# Side-chain swaps in a nanobody designed against PrsA

Target, the PpiC domain of the foldase PrsA from Clostridium botulinum: PNTMNVSHILVKTEDEAKKVKKRLDAKEDFAKVAKEVSQDGSKDKGGLLGDISYSDSNLDPTFLKAAIALKEGAISNPVHTQFGYHIIKINS

Starting binder, a 116-residue nanobody (VHH): QLQLVESGGGLVQAGGSLRLSCTASGSRIDLGWFRQGPGKEREFVAYIGYYFQLPYYADSVKGRFTISRDNAKNTLYLQMNSLKSEDTAVYYCAALNTLTREPDVWGKGTRVTVSS

A model of the two together, with the target as the first chain:
Amino acid sequence: PNTMNVSHILVKTEDEAKKVKKRLDAKEDFAKVAKEVSQDGSKDKGGLLGDISYSDSNLDPTFLKAAIALKEGAISNPVHTQFGYHIIKINS
Amino acid sequence: QLQLVESGGGLVQAGGSLRLSCTASGSRIDLGWFRQGPGKEREFVAYIGYYFQLPYYADSVKGRFTISRDNAKNTLYLQMNSLKSEDTAVYYCAALNTLTREPDVWGKGTRVTVSS
């Protein structure tokens, strides 16, 4: 399949993103953290973005490249885009 | 082909509220609202992305208007509260280029008239 199921948490600063990563590495629930801190509208769905094509031209290319590099179940380090700092999770 | 259809316009008294909708015929695209008042240029109102749903607003509408979208229904919304006579305009839904944020495709518009 040429798609991945992706969630993310968006915050304004790198320091905030590093704190999010620490919480997730400590096994806090991703959706709970997203609902608490994410600035993206997906926070209401626990950070879920849905199924995303590896070639999606309507997604920020820096975000897409970082997501493609993750294995299923993996959570990224902070990823900087024009929107802020993302913590990305590949659900499947 | 991407098509955008606005609805929800009408006549409303100052201080009132109105909710606009825009149904997109497909594609995973960023969407926004623009408006054109009598004798004025079309101006940006609000924008929200498909994937990153962080809303952006023109200063003149911040705190009064709320943009949202439902990706499952391919529908964009604009909740307009505390309406003023200067909000009188034809409101257009537009599809925006993700990188440049320039409008590529326009709807036909829906008229909003705010009476005193």

The target site combined hydrophobic residues, including Leu10, Leu59, Phe63 and Phe83, with polar loops bearing Asp40, Asp56, Asn58 and Gln82. Numbering is sequential along each chain, rather than by an antibody scheme.

All structures were computed, and each swap's effect was inferred from the modelled interface rather than measured. Every variant was made from the parent sequence, meaning the best binder up to that point.

## The rim of the site

The first variant combined p.Arg28Asp and p.Arg101Gly. Binder Arg28 had hydrogen-bonded to the backbone of target Asp51 and, through its own backbone, to Asn58, while binder Arg101 had bonded to target Gln82. The variant was predicted to bind far worse and could not be placed reliably. Lost hydrogen bonds or added negative charge near target aspartates may have been responsible.

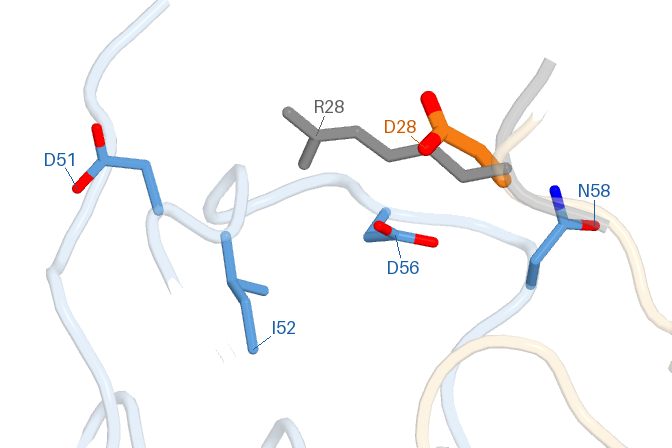
The p.Arg28Asp swap near target Asp51, Asp56 and Asn58, with the old side chain gray, the new one orange and target residues blue. Only one of the repeated predictions is pictured each time, with dashes for its possible hydrogen bonds; only those that persist from model to model count as bonds in the text.

The swaps p.Ile29Tyr and p.Thr98Val changed two residues that grazed target Asn58, the threonine also brushing Gln82. Predicted binding was about the same. Binder Val98, Leu54 and Arg101 gained packing on target Asn58, Asp40 and Phe83, respectively, perhaps offset by the loss of binder Arg28's bond to target Asp51.

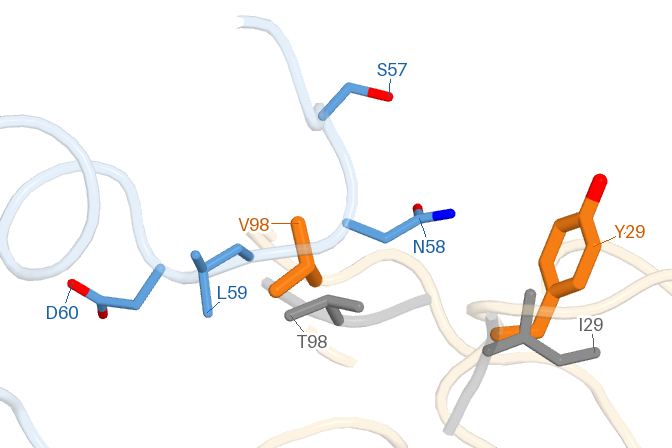
The p.Thr98Val and p.Ile29Tyr swaps with target Ser57 through Asp60.

In p.Leu99Tyr, an aromatic ring replaced a leucine that lightly touched target Pro61. This variant was predicted to bind much like the parent sequence. The tyrosine packed against Pro61 and hydrogen-bonded to the target backbone at Ser57 and Leu59, gains that left the neutral result unexplained.

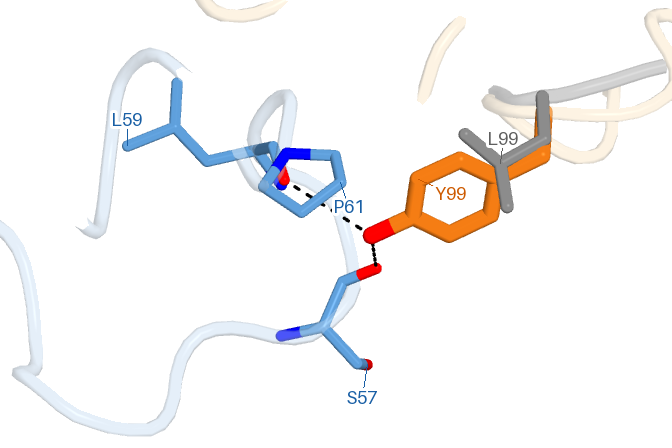
The p.Leu99Tyr swap with target Ser57, Leu59 and Pro61.

The swap p.Tyr56Asn removed a ring in marginal contact with target Phe83. The variant was predicted to bind better and became the parent sequence. The asparagine had no consistent target partner, so contacts did not explain the gain.

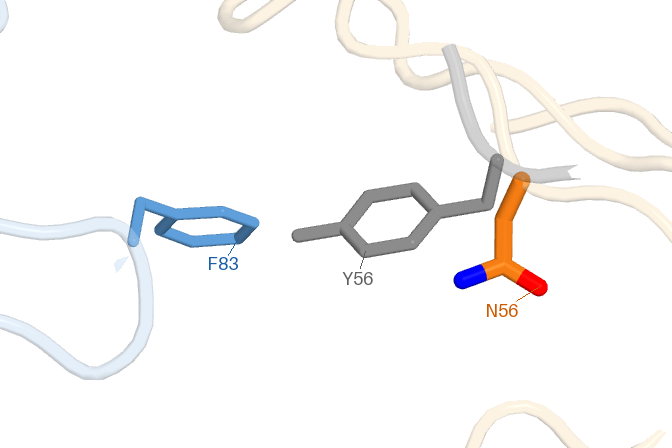
The p.Tyr56Asn swap with target Phe83.

Next, p.Thr98Val alone replaced a threonine that now rested against target Asn58. Predicted binding hardly moved. The similarly sized valine kept that contact, and binder Arg101 gained packing on target Gln82. The threonine hydroxyl appeared dispensable.

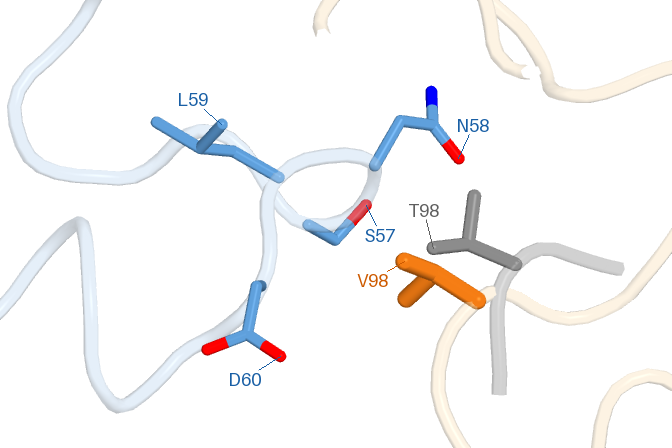
The p.Thr98Val swap with target Ser57 through Asp60.

With p.Thr98Leu, the same contact with target Asn58 passed to a longer side chain. This variant was predicted to bind worse. The leucine touched target Asn58 and Leu59, while binder Ile29 and Phe52 gained packing on target Asn58 and Leu49, respectively. Despite the added contacts, leucine's shape may have suited this loop poorly.

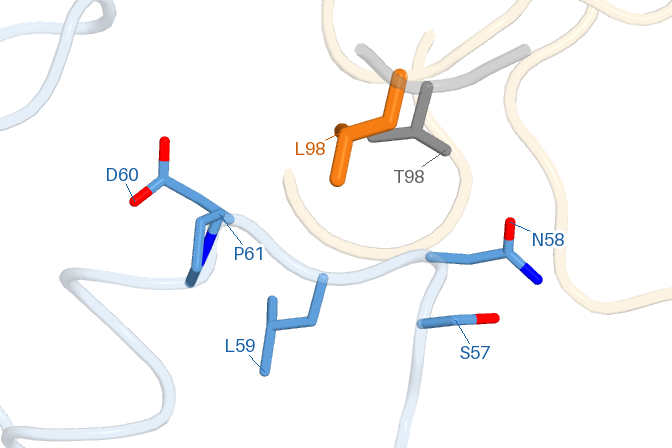
The p.Thr98Leu swap with target Ser57 through Pro61.

## The hydrophobic centre

The swap p.Phe52Tyr added a hydroxyl to a ring seated among target His8, Leu59, Phe63, Phe83 and His86. Binding was predicted to be far worse, and no dependable pose emerged. The pocket probably lacked room or a hydrogen-bond partner for the hydroxyl.

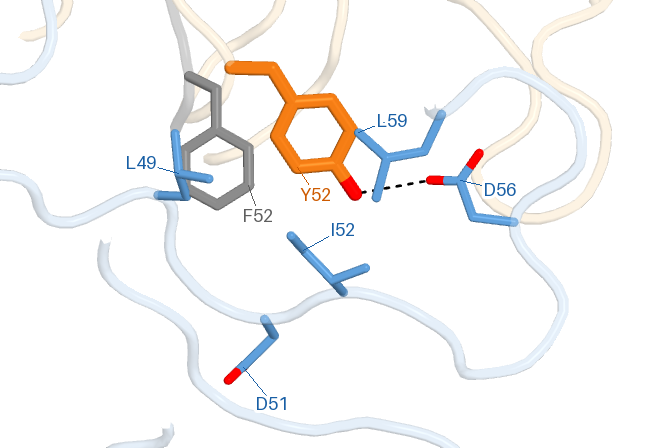
The p.Phe52Tyr swap with target Leu49, Ile52 and Leu59, the parent overlaid on the variant's pose.

Before p.Tyr51His, the binder's tyrosine lay against target Ile52, Asp56, Asn58 and Leu59 and hydrogen-bonded to Asp56. The variant was predicted to bind worse. Histidine kept all but the Ile52 contact, suggesting that the larger ring's reach mattered. A new salt bridge from binder Arg28 to target Asp56 and packing of binder Phe52 on target Leu49 did not compensate.

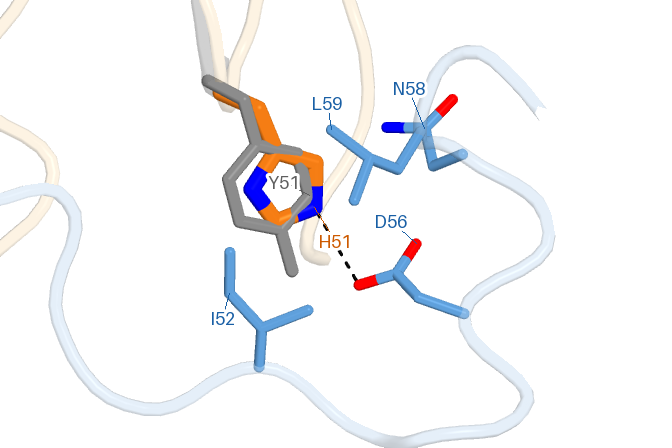
The p.Tyr51His swap with target Ile52, Asp56, Asn58 and Leu59.

Together, p.Arg28His and p.Phe52Asn replaced the arginine bonded to target Asp51 and Asn58 and the ring in the Phe63 pocket. The result was predicted to bind far worse, with an uncertain placement. A small polar amide would likely fill the pocket poorly, although neither swap was isolated.

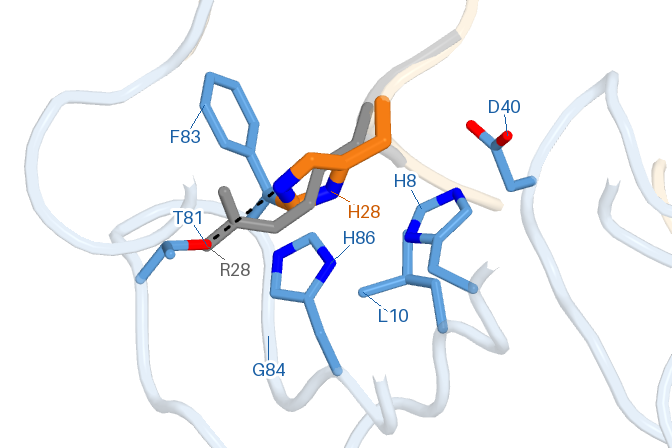
The p.Arg28His swap with target His8, Phe83 and His86, the parent overlaid on the variant's pose.

The swap p.Leu54His altered a residue packed against target Leu10 and Phe83. Predicted binding was far worse, and the complex had no reliable arrangement. These nonpolar partners presumably suited leucine better than a polar imidazole.

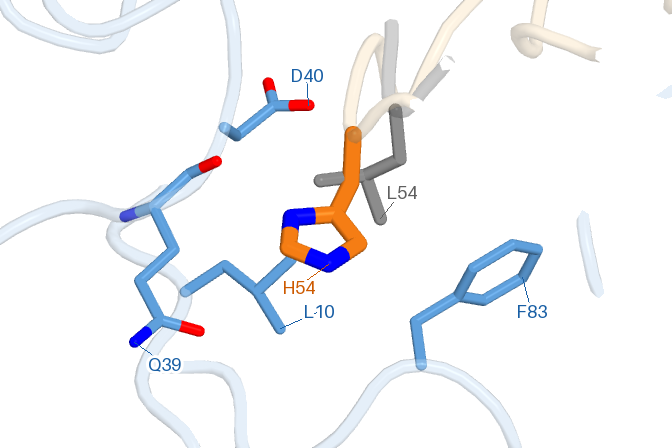
The p.Leu54His swap with target Leu10, Gln39, Asp40 and Phe83.

## The target's Asp40 loop and adjoining pocket

One variant paired p.Gln53Ile with p.Thr98Val. The glutamine's backbone had hydrogen-bonded to target Asp40, and the threonine had touched Asn58. Binding was predicted to be essentially unchanged. Both contacts persisted, binder Ile53 added packing and a backbone-to-backbone hydrogen bond with target Gly41, and binder Ile29 met target Asn58. These additions brought no evident benefit.

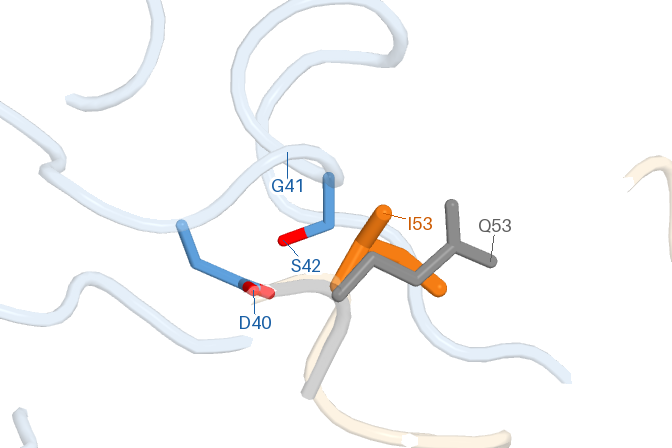
The p.Gln53Ile swap with target Asp40, Gly41 and Ser42.

Another paired p.Gln53Ile, again at the target Asp40 contact, with p.Asp104Ser, at a position lacking a steady target partner. It was predicted to bind better, and both swaps entered the parent sequence. The isoleucine again engaged target Asp40 and Gly41, while the serine made no lasting contact. Binder Ile29 gained packing on target Asn58 as binder Thr98 lost it. Removing a negative charge may have helped against this aspartate-rich site, but this comparison alone could not assign credit.

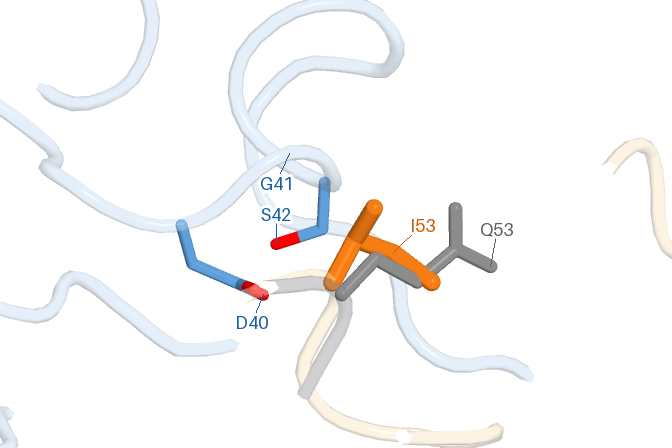
The p.Gln53Ile swap beside target Asp40 through Ser42.

The swaps p.Arg28Ser and p.Phe52Asn changed the partner of target Asp51 and Asn58 along with the ring in the Phe63 pocket. This variant was predicted to bind far worse, and its pose was unresolved. Every variant lacking binder Phe52 behaved this way, consistent with a need for that ring, though losing the arginine may also have mattered.

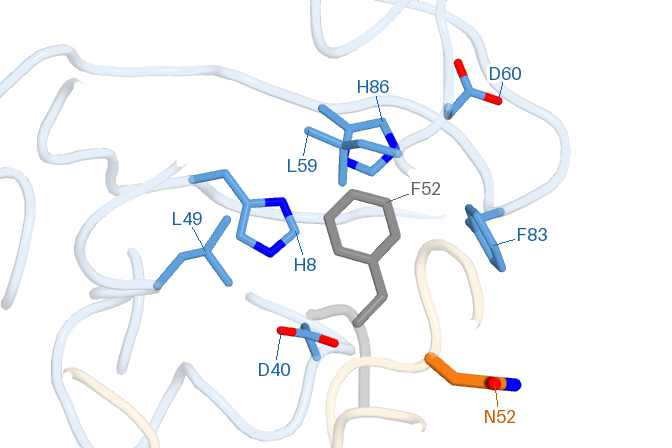
The p.Phe52Asn swap with target His8, Leu59, Phe83 and His86.

Combining p.Ile53Gly and p.Arg101Lys replaced the isoleucine on target Asp40 and Gly41 and the arginine bonded to Gln82. Much worse binding was predicted, without a trustworthy pose. Glycine may have loosened the binder loop, or lysine may have failed to reproduce arginine's hydrogen bonding.

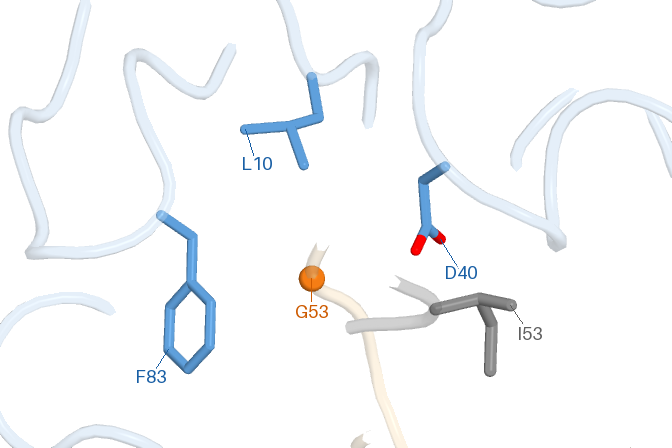
The p.Ile53Gly swap with target Leu10, Asp40 and Phe83, the parent overlaid on the variant's pose.

## The target's Asn58 loop

In the current parent sequence, p.Thr98Val replaced a threonine that hydrogen-bonded to the backbone of target Asn58. The variant was predicted to bind better and was carried forward. Valine packed against target Asn58 and Leu59, and its backbone bonded to Gln82. The same swap had earlier been neutral, so its value apparently depended on context. Only p.Asp104Ser separated this design from the neutral p.Gln53Ile and p.Thr98Val pairing, implying that the serine contributed.

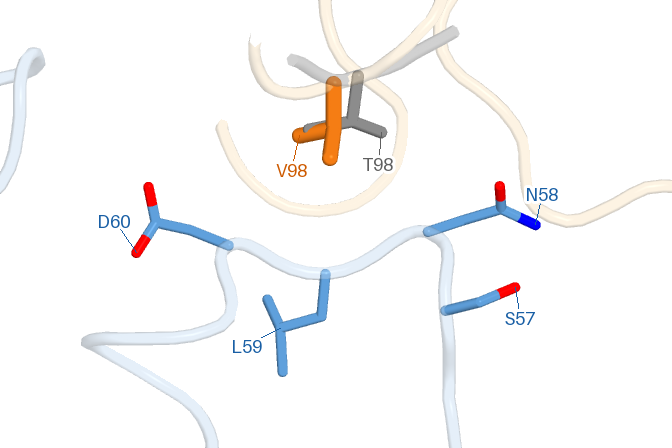
The p.Thr98Val swap beside target Ser57 through Asp60.

The swap p.Val98Pro changed this partner of target Asn58, Leu59 and Gln82. The proline variant was predicted to bind worse. Only the Asn58 packing remained, plausibly because proline constrains the backbone and has no amide hydrogen to donate.

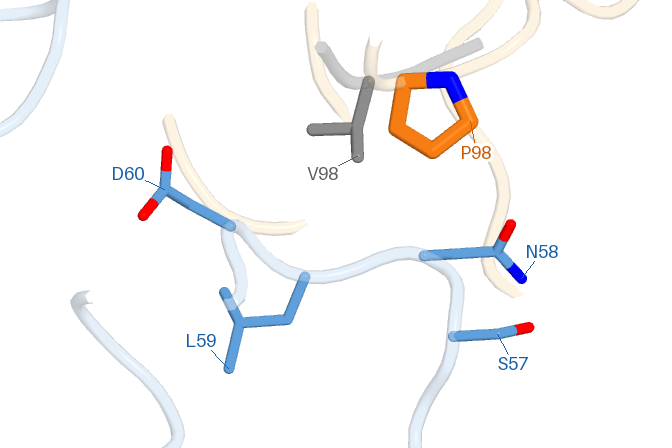
The p.Val98Pro swap with target Ser57 through Asp60.

The pair p.Tyr47Met and p.Val98Asp replaced a tyrosine without stable target contacts and the valine on target Asn58, Leu59 and Gln82. Binding was predicted to be far worse. Methionine likewise found no steady partner, and aspartate traded the valine's contacts for a hydrogen bond to the backbone of target Asp60. Binder Ile29 and Tyr51 both lost packing on target Asn58. Charge repulsion near Asp60 was one possible cause, though the methionine could have contributed.

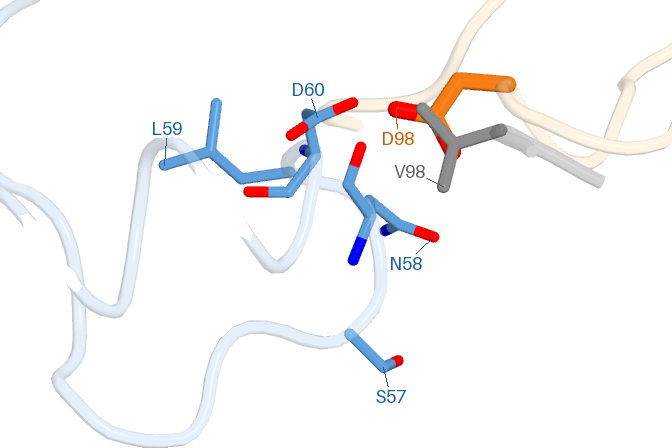
The p.Val98Asp swap with target Ser57 through Asp60.

With p.Val98Ile, the residue contacting target Asn58, Leu59 and Gln82 grew by one carbon. The variant was predicted to bind worse. Isoleucine retained the Asn58 and Gln82 contacts but lay against target Asp60 and Phe83 instead of Leu59, suggesting that extra bulk shifted the fit.

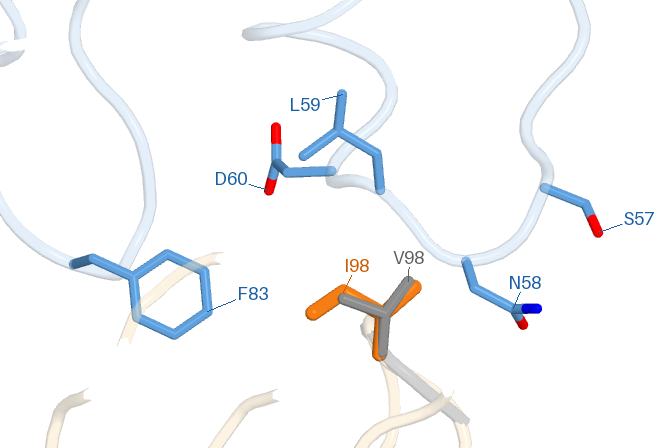
The p.Val98Ile swap with target Asn58, Leu59, Asp60 and Phe83.

## The whole interface

The best design carried p.Gln53Ile, p.Tyr56Asn, p.Thr98Val and p.Asp104Ser. It was predicted to bind far better than the starting nanobody, with moderate confidence in the modelled interface.

Final sequence: QLQLVESGGGLVQAGGSLRLSCTASGSRIDLGWFRQGPGKEREFVAYIGYYFILPNYADSVKGRFTISRDNAKNTLYLQMNSLKSEDTAVYYCAALNVLTREPSVWGKGTRVTVSS

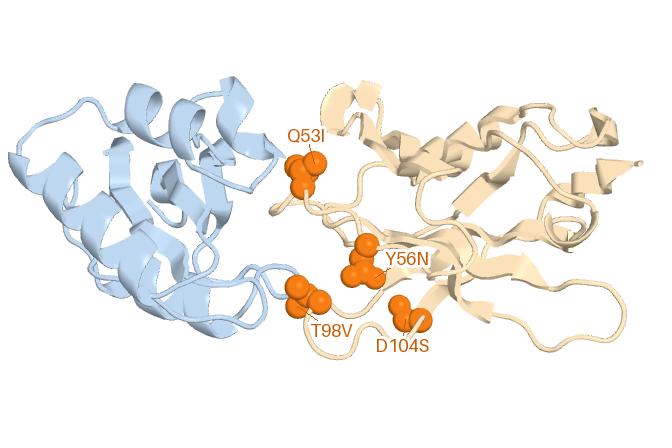
The final complex, with the target pale blue, the binder pale orange and side chains that differ from the start as orange spheres.

The predictions favored a hydrophobic binder patch: Phe52 in the pocket around target Phe63, Tyr51 reaching target Ile52 and Asp56, and Leu54 against target Leu10 and Phe83. Around it, binder Ile53 supplied backbone bonds to target Asp40 and Gly41, and compact, nonpolar Val98 fitted the target's Asn58 loop. Binder Arg28 and Arg101 provided hydrogen bonds at the rim, although neither was changed alone. Small neutral polar residues were favored at binder positions 56 and 104 despite lacking steady contacts.

The predictions argued against added polarity at binder positions 52 and 54, a smaller ring at 51, and proline, extra bulk or possibly negative charge at 98.